The binder covers a largely β-stranded surface of argininosuccinate lyase from Methylobacterium, where acidic side chains lie beside patches of nonpolar ones. It is a 65-residue minibinder that presents an N-terminal strand, two helices and a C-terminal loop to this surface. All structures here are computed, and every change in binding is a prediction rather than a measurement.

Target sequence: MLNTALRLAALAAIFAPGLALAQSKQDFTLVNRTGYQIDEVYVGPVSSSEWGKDVMGKDAIDDGESADISFQGGGGCKWDIRVVYNDGDAAEFHNVNLCDITKVSLFWNRKAGTTRAVAE

Starting binder: QRVFEVPVPKDPEFNASFGEIRAARRAGLISDAEKERLKAELYREVNARRAAEGEPPLSDPESKQ

Predicted starting complex, target first:
């Protein structure tokens, strides 16, 4: 079958573009160290007036766990991030350069009553 | 590395109702579409109350405000 030979050549894909399709410059790991469950995560370009869909679906990020946030490519490097905890409170972080980091760790700042984020 | 935290409004009445919607979704009692519809209605109702009280609106998925 001509199809089989083409699939082998496409799978060899001369470069690992299949892996590139699974990874973008903006990809990062969100690490939950807050003591609370995170139920929703939104990432939206700073240029957009809308958040779009929650990227977690039915999943949540329990305290001590992490989630890999994958991007489809394009859209630039500057993004806003919004997380919603299981009690409905939200935390937002604006104008984050996701091309420069691979991990965002969230902590609860008890004195301020807010979420603190550390990007690495 | 620095990360800029942005304060967002908190609303205990929203939190209670949203918690029920999320619990129903996780239990499979409502679909994703029903969750999104109920969530949008909740934001609308709560933000109408907040506006009547002079409070800034809660951010929702359709508006980064």
């Amino acid at each position: 079958m001509l199809n089989t030979a083409l699939r082998l050549a496409a799978l060899a894909a001369i470069f690992a573009p299949g892996l590139a399709l699974a990874q973008s410059k903006q990809d990062f790991t969100l690490v939950n160290r807050t003591g609370y469950q995170i139920d929703e995560v939104y990432v939206g370009p700073v240029s957009s007036s809308e958040w779009g869909k929650d990227v977690m679906g039915k999943d949540a990020i329990d305290d001590g766990e992490s989630a890999d946030i994958s991007f489809q490519g394009g859209g630039g490097c500057k993004w806003d991030i919004r997380v919603v905890y299981n009690d409905g409170d939200a935390a937002e972080f604006h104008n984050v350069n996701l091309c420069d980091i691979t991990k965002v760790s969230l902590f609860w700042n008890r004195k301020a009553g807010t979420t603190r984020a550390v990007a690495e | 590395q620095r990360v800029f935290e942005v304060p967002v409004p908190k609303d205990p009445e929203f939190n209670a109702s949203f918690g029920e919607i999320r619990a129903a979704r996780r239990a499979g009692l409502i679909s994703d579409a029903e969750k999104e519809r109920l969530k949008a209605e909740l934001y609308r109702e709560v933000n109408a109350r907040r506006a009547a009280e002079g409070e800034p609106p809660l951010s929702d998925p359709e508006s980064k405000q």

Each candidate carries mutations in the binder and is compared with the incumbent, the best design so far.

## Candidate 1: P61I

P61I underperforms the starting design in silico. The binder's P61, in the C-terminal loop, rests on target Y42 and makes a backbone hydrogen bond with W51. The variant cannot be docked reliably, perhaps because the proline ring holds this loop in shape.

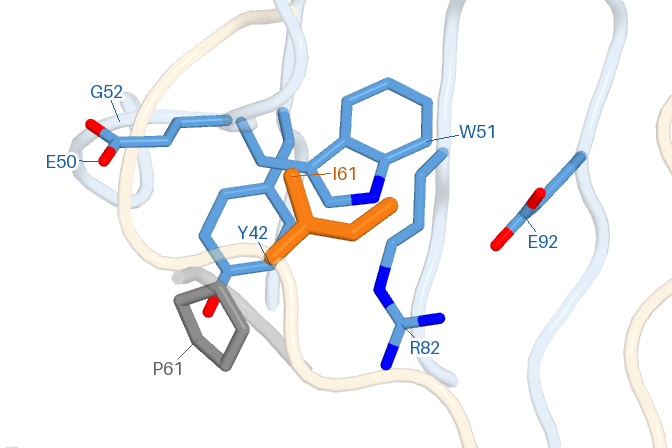
P61I laid onto the earlier pose near target Y42 and W51, with the old side chain gray, the new one orange and target residues blue. Throughout, dashed lines are the polar contacts of just the one model drawn; some don't hold up in repeat predictions, and the text doesn't count them.

## Candidate 2: Q1E/E5T

Predicted affinity falls with Q1E/E5T. In the incumbent, terminal Q1 lies against target A119, and E5, on the strand, against F93. The mutations move a negative charge to the tip and shorten residue 5, but with no dependable pose, neither can be singled out.

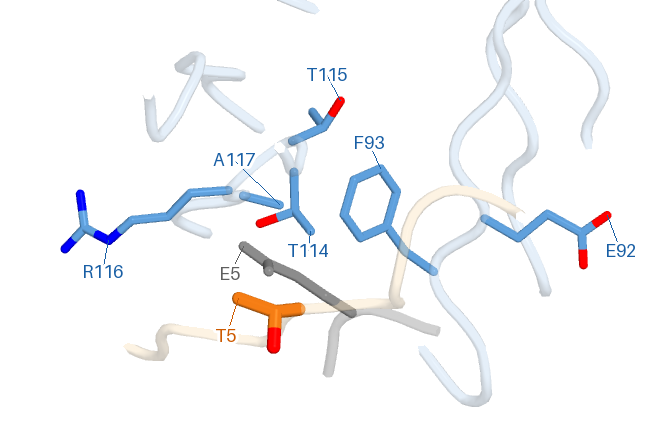
E5T beside target E92, F93 and T114 to A117.

## Candidate 3: K10Q/K64R

K10Q/K64R is a poorer predicted binder. Loop residue K10 touches target D89, while K64 nestles against S48 to W51, hydrogen-bonds to the backbone there and forms a salt bridge with D80. The variant's placement is uncertain. Removing a charge near D89 could hurt, as could the bulkier head of arginine.

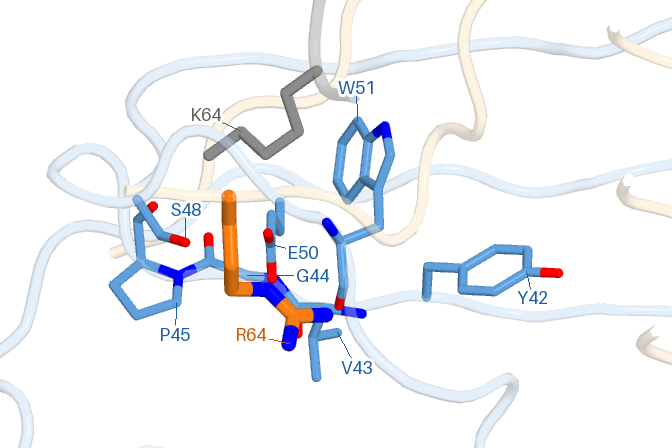
K64R laid onto the earlier pose, near target P45, S48, E50 and W51.

## Candidate 4: E5V/Y43L

With E5V/Y43L, the modelled interaction gets weaker. E5 lies on target F93, and Y43, in the second helix, hydrogen-bonds to target R82. Leucine has no polar group to continue that bond, but no credible pose emerges, and the valine may share the blame.

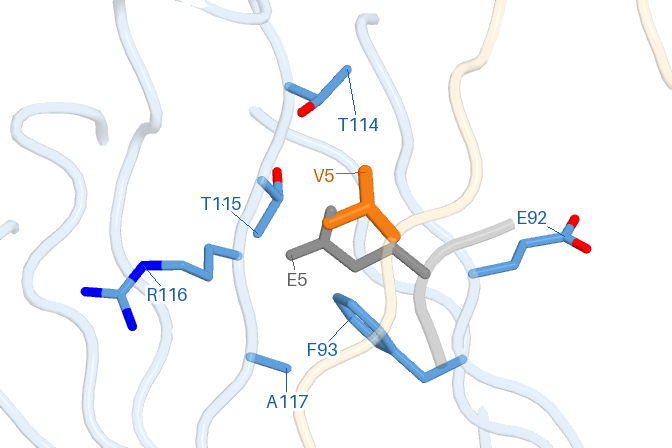
E5V near target E92, F93 and R116.

## Candidate 5: N15A

N15A lowers predicted affinity. From the first helix, N15 hydrogen-bonds to target D89 and the backbone of D87. Alanine has no amide to offer this acidic turn, which may be why the model cannot settle on a pose.

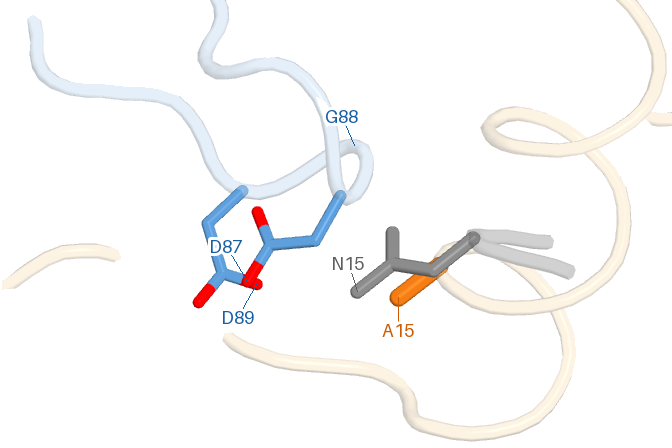
N15A at the target turn formed by D87, G88 and D89.

## Candidate 6: V8A

V8A underperforms in silico. V8, in the loop after the binder's strand, sits against target A90 and E92. The trimmed side chain presumably covers too little of this surface, though the variant's pose is too uncertain to show it.

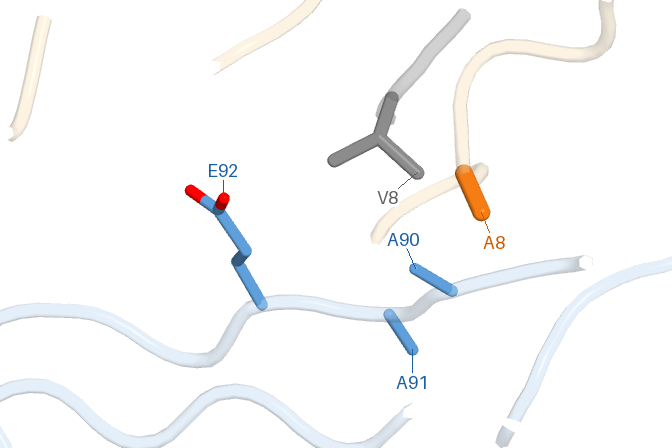
V8A beside target A90, A91 and E92.

## Candidate 7: F4Y

Predicted affinity rises sharply with F4Y, which becomes the incumbent. F4, on the binder's strand, only grazes target E92, F93 and H94. Y4 instead settles onto F93, V96 and A117 and forms a backbone hydrogen bond with A117.

The pose shifts too. The binder's V6 gives up its backbone bond to target E92, R2 gains one to A119, V3 moves from F93 to R116, and E5 leaves F93 to hydrogen-bond with N109. The gain probably comes from this new pairing along the target's C-terminal strand, although the contacts do not show how an added hydroxyl brings it about.

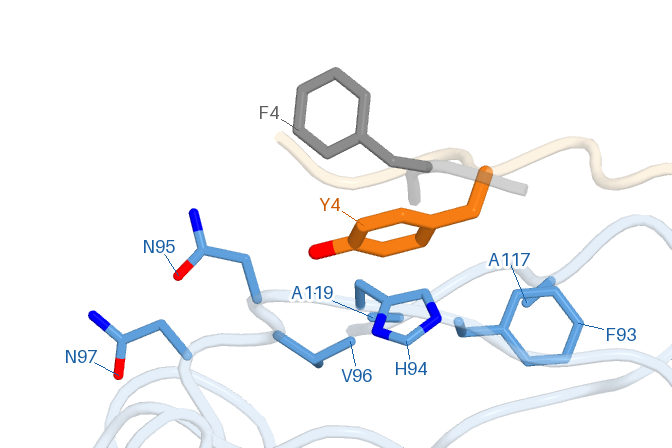
F4Y among target F93, V96, A117 and A119.

## Candidate 8: G19P

G19P is a better predicted binder and is carried forward. G19, in the first helix, has no stable partner, and proline merely brushes target N86 and D87. Nearby, binder F18 gains contact with target E40, while R22 trades Q37 and N86 for hydrogen bonds to the backbone of D39 and G57. Proline usually disrupts helices, but here its rigidity may position the neighbours more favorably.

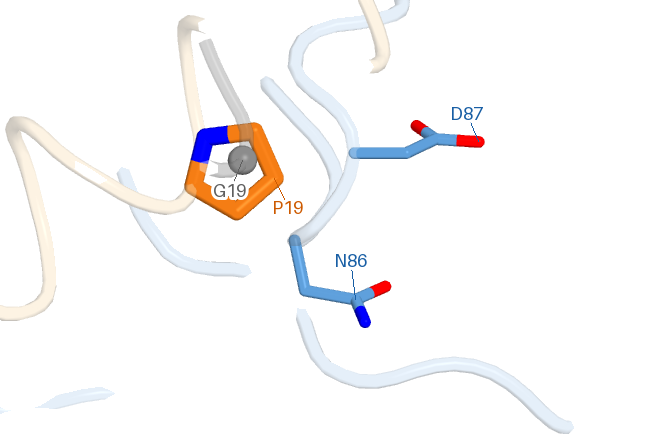
G19P next to target N86 and D87.

## Candidate 9: S59N/D60T

S59N/D60T strengthens the modelled interaction, and both mutations join the incumbent. In the C-terminal loop, N59 keeps the serine's backbone hydrogen bond to target R82 and also reaches E92, touching it and hydrogen-bonding to it. Residue 60 stays at the fringe of target W51 and R82, while binder F18 and K64 lose their packing on E40 and S48, respectively. The longer amide could explain the gain, but so could removing an acid near an acidic surface.

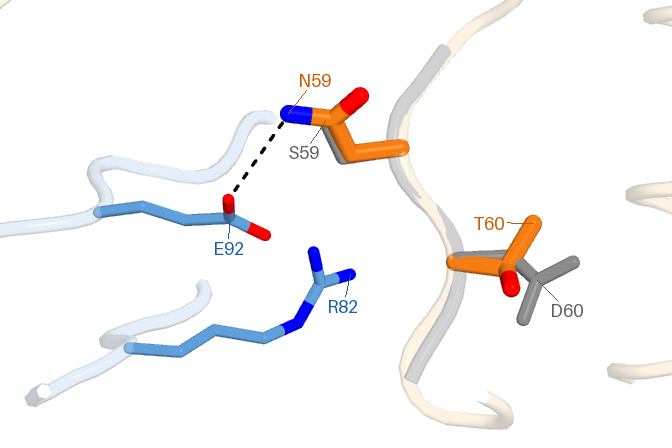
S59N/D60T near target R82 and E92.

## Candidate 10: V6Q/K64V

V6Q/K64V is a far poorer predicted binder. V6 now lies across target A91, E92 and F93 and pairs its backbone with T115, a setting suited to a β-branched nonpolar residue. Valine at 64, meanwhile, cannot supply lysine's salt bridge to target D80. No trustworthy pose remains, and either loss could be responsible.

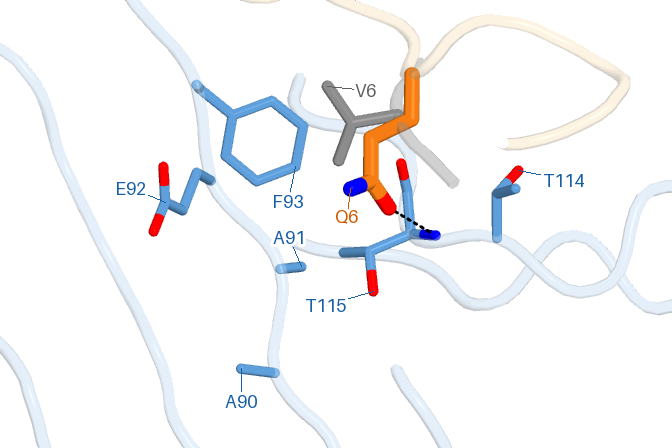
V6Q beside target A91, E92, F93 and T115.

## Candidate 11: N15E

Predicted affinity drops steeply with N15E. Glutamate still touches target D87, but loses the asparagine's hydrogen bonds and puts a negative charge close to both D87 and D89. Binder V8 and F18 also slip off T115 and N86. Taken with N15A, this suggests that the turn needs a hydrogen-bond donor, with repulsion an added cost here.

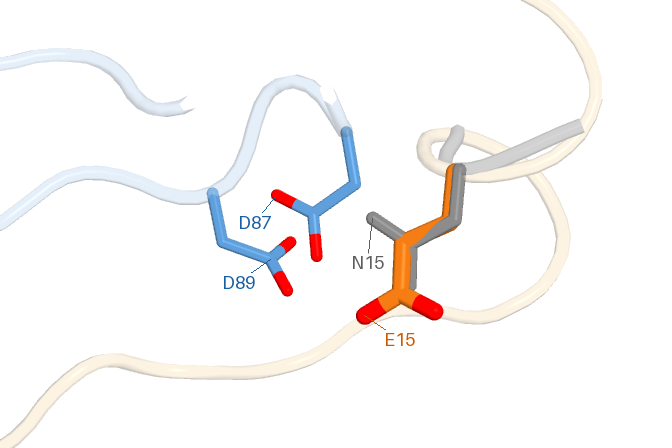
N15E facing target D87 and D89.

## Candidate 12: Y4F

The reversion Y4F underperforms by a wide margin in silico. Phenylalanine leaves the target's V96 and A117, loses the backbone bond and again only skims E92 to H94. New contacts from the helices, including a salt bridge from binder K35 to target D54, evidently do not compensate. Tyrosine's advantage thus persists alongside the later mutations.

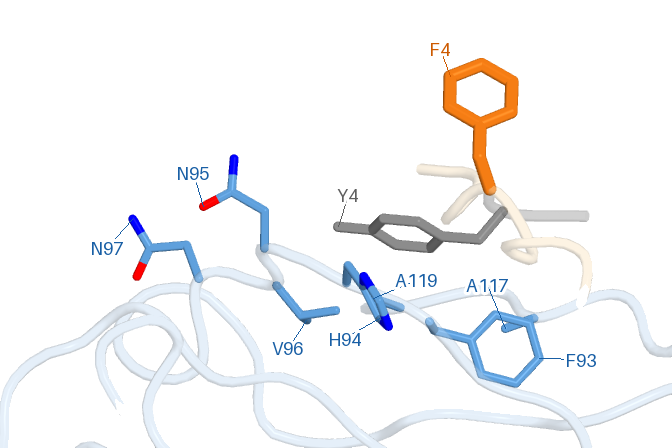
Y4F near target F93, H94, V96 and A117.

## Candidate 13: Q1E/K39R

The modelled interaction gets much weaker with Q1E/K39R. Q1 has no lasting contact in the incumbent, whereas E1 touches target V118 and approaches the like charge of E120. In the second helix, R39 preserves lysine's salt bridge to target E40 and hydrogen bond to Y42. Repulsion at the terminus is the more visible suspect, but neither mutation is tested alone.

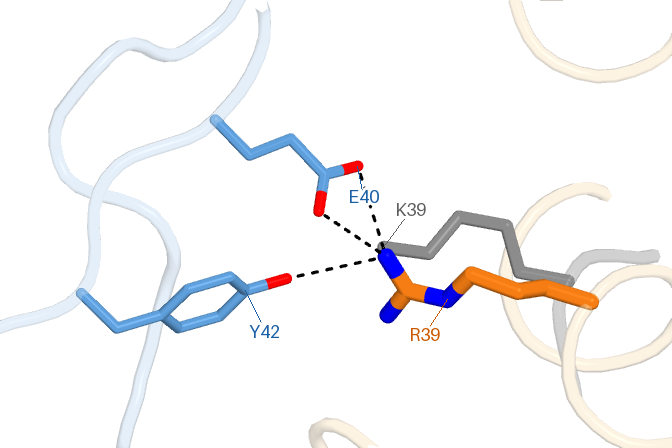
K39R beside target E40 and Y42.

## Candidate 14: P19Y/R22H

P19Y/R22H brings a large fall in predicted affinity. Y19, like the proline, hardly meets the target. R22 forms salt bridges with target D39 and E40, whereas the shorter, mostly neutral histidine only touches D39 and hydrogen-bonds to E40. Lost charge pairing is a plausible cause, confounded by removal of the proline.

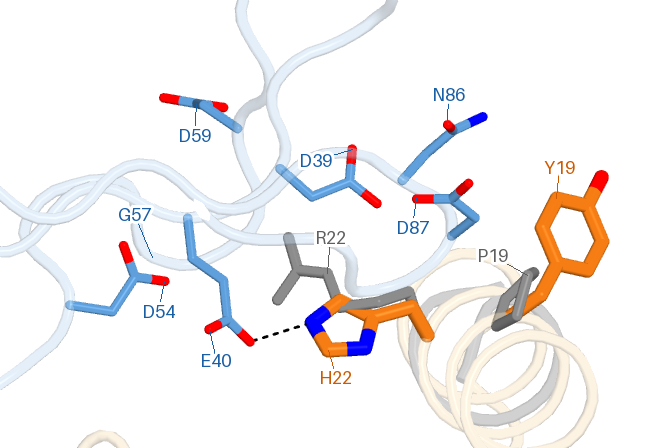
P19Y/R22H with target D39, E40, N86 and D87.

## Candidate 15: Y4M/K64S

Y4M/K64S badly underperforms the incumbent in silico. Methionine removes the ring that covers target F93, V96 and A117, and serine lacks the length and charge to pair with target D80. With both ends of the binder altered and no reliable pose, their contributions cannot be separated.

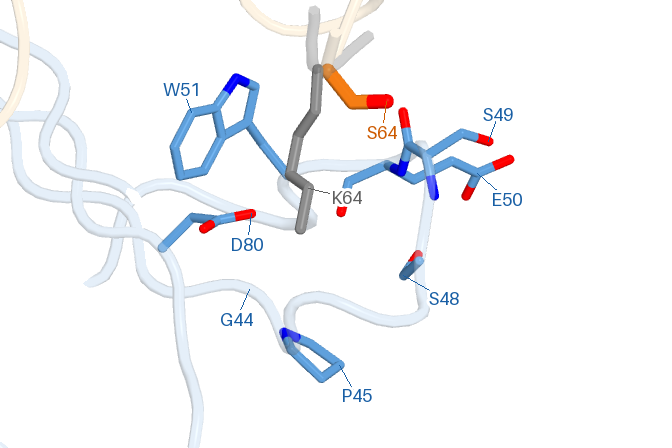
K64S laid onto the earlier pose, near target S48 to W51 and D80.

## Candidate 16: V3F

V3F makes a much poorer predicted binder. V3 rests on target R116, but F3 takes over Y4's contact with V96 and its backbone bond to A117. Y4 is displaced onto R116, and Q1 replaces R2 opposite A119. The strand appears to slip by one residue, as though the new ring competes for the tyrosine's site.

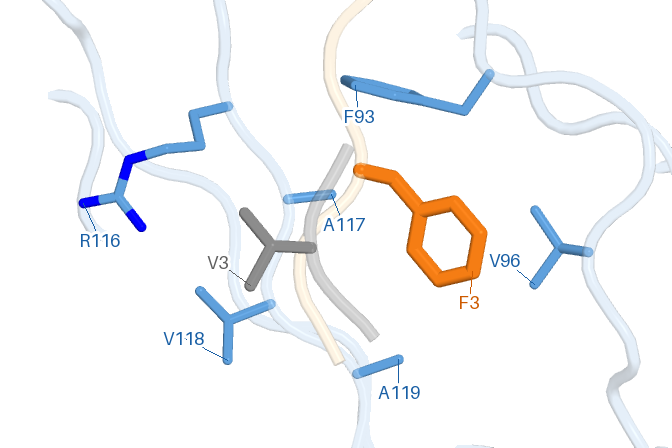
V3F among target F93, V96 and R116 to A119.

## Candidate 17: K35R

K35R leaves predicted affinity essentially unchanged, so the incumbent stays. K35, in the second helix, is only marginally in contact with target E40 and D54. Arginine forms a salt bridge with D54 and a hydrogen bond to the G57 backbone, but binder R22 loses its bond to the D39 backbone, which may offset the gain.

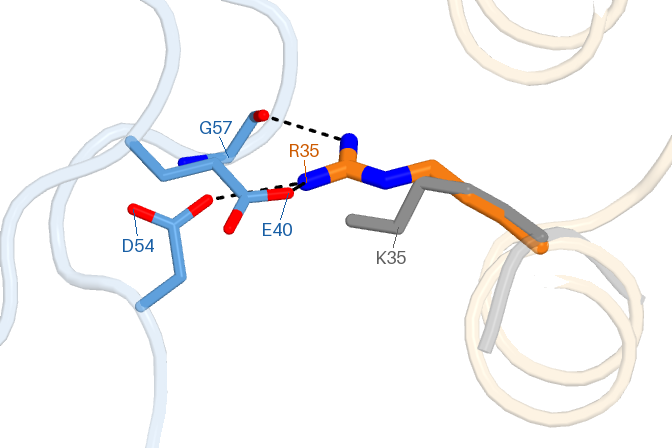
K35R near target E40, D54 and G57.

## Candidate 18: K64E

With K64E, the modelled interaction weakens greatly. Lysine's hydrogen bonds to the backbone of target P45, S48 and S49, its packing against W51 and its salt bridge to D80 all disappear, and glutamate finds no lasting partner. A site made of backbone carbonyls and an aspartate is expected to welcome a cation and repel an acid.

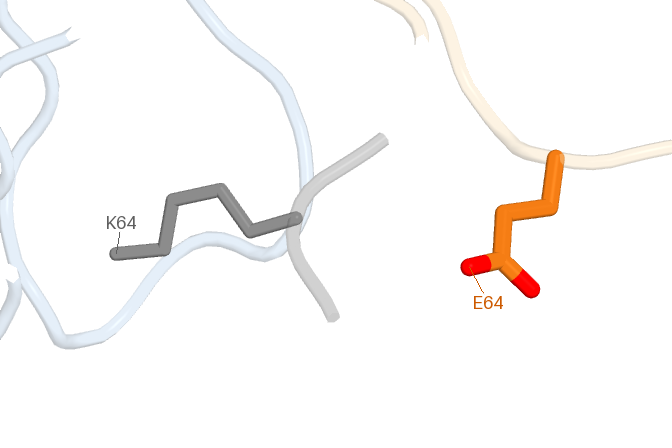
K64E with the old binder laid onto the new pose, where no target residue is close enough to be drawn.

## What the target wants

The best design is candidate 9, carrying F4Y/G19P/S59N/D60T. It far outperforms the start in silico, and its interface is predicted with confidence.

Final binder: QRVYEVPVPKDPEFNASFPEIRAARRAGLISDAEKERLKAELYREVNARRAAEGEPPLNTPESKQ

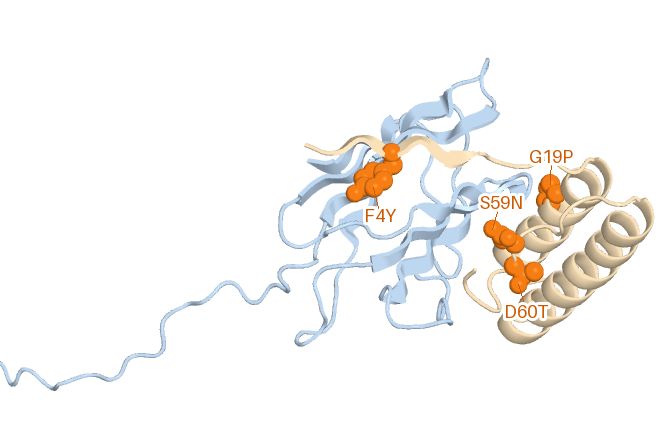
The final complex, with the target pale blue, the binder pale orange and the side chains that differ from the start as orange spheres.

The predictions favor a binder strand paired with target T115 to A119, with tyrosine at 4 over F93, V96 and A117, and compact nonpolar valines at 3, 6 and 8. In the first helix, they favor the donor N15 at the target's D87/D89 turn, proline at 19, and the cationic R22 against D39 and E40. Binder F18 on target V84, K39 at E40 and Y43 at R82 support this face, although the case for them, as for V6 and R22, rests on contacts or paired mutations. The C-terminal loop does best with N59/T60 near target R82 and E92, proline at 61 on Y42, and lysine at 64 reaching D80.

The predictions disfavor acids at binder positions 15 and 64, and possibly at 1, along with phenylalanine at 3 or 4 and alanine at 8 or 15. Position 35 tolerates lysine or arginine, with no predicted reward for the extra salt bridge.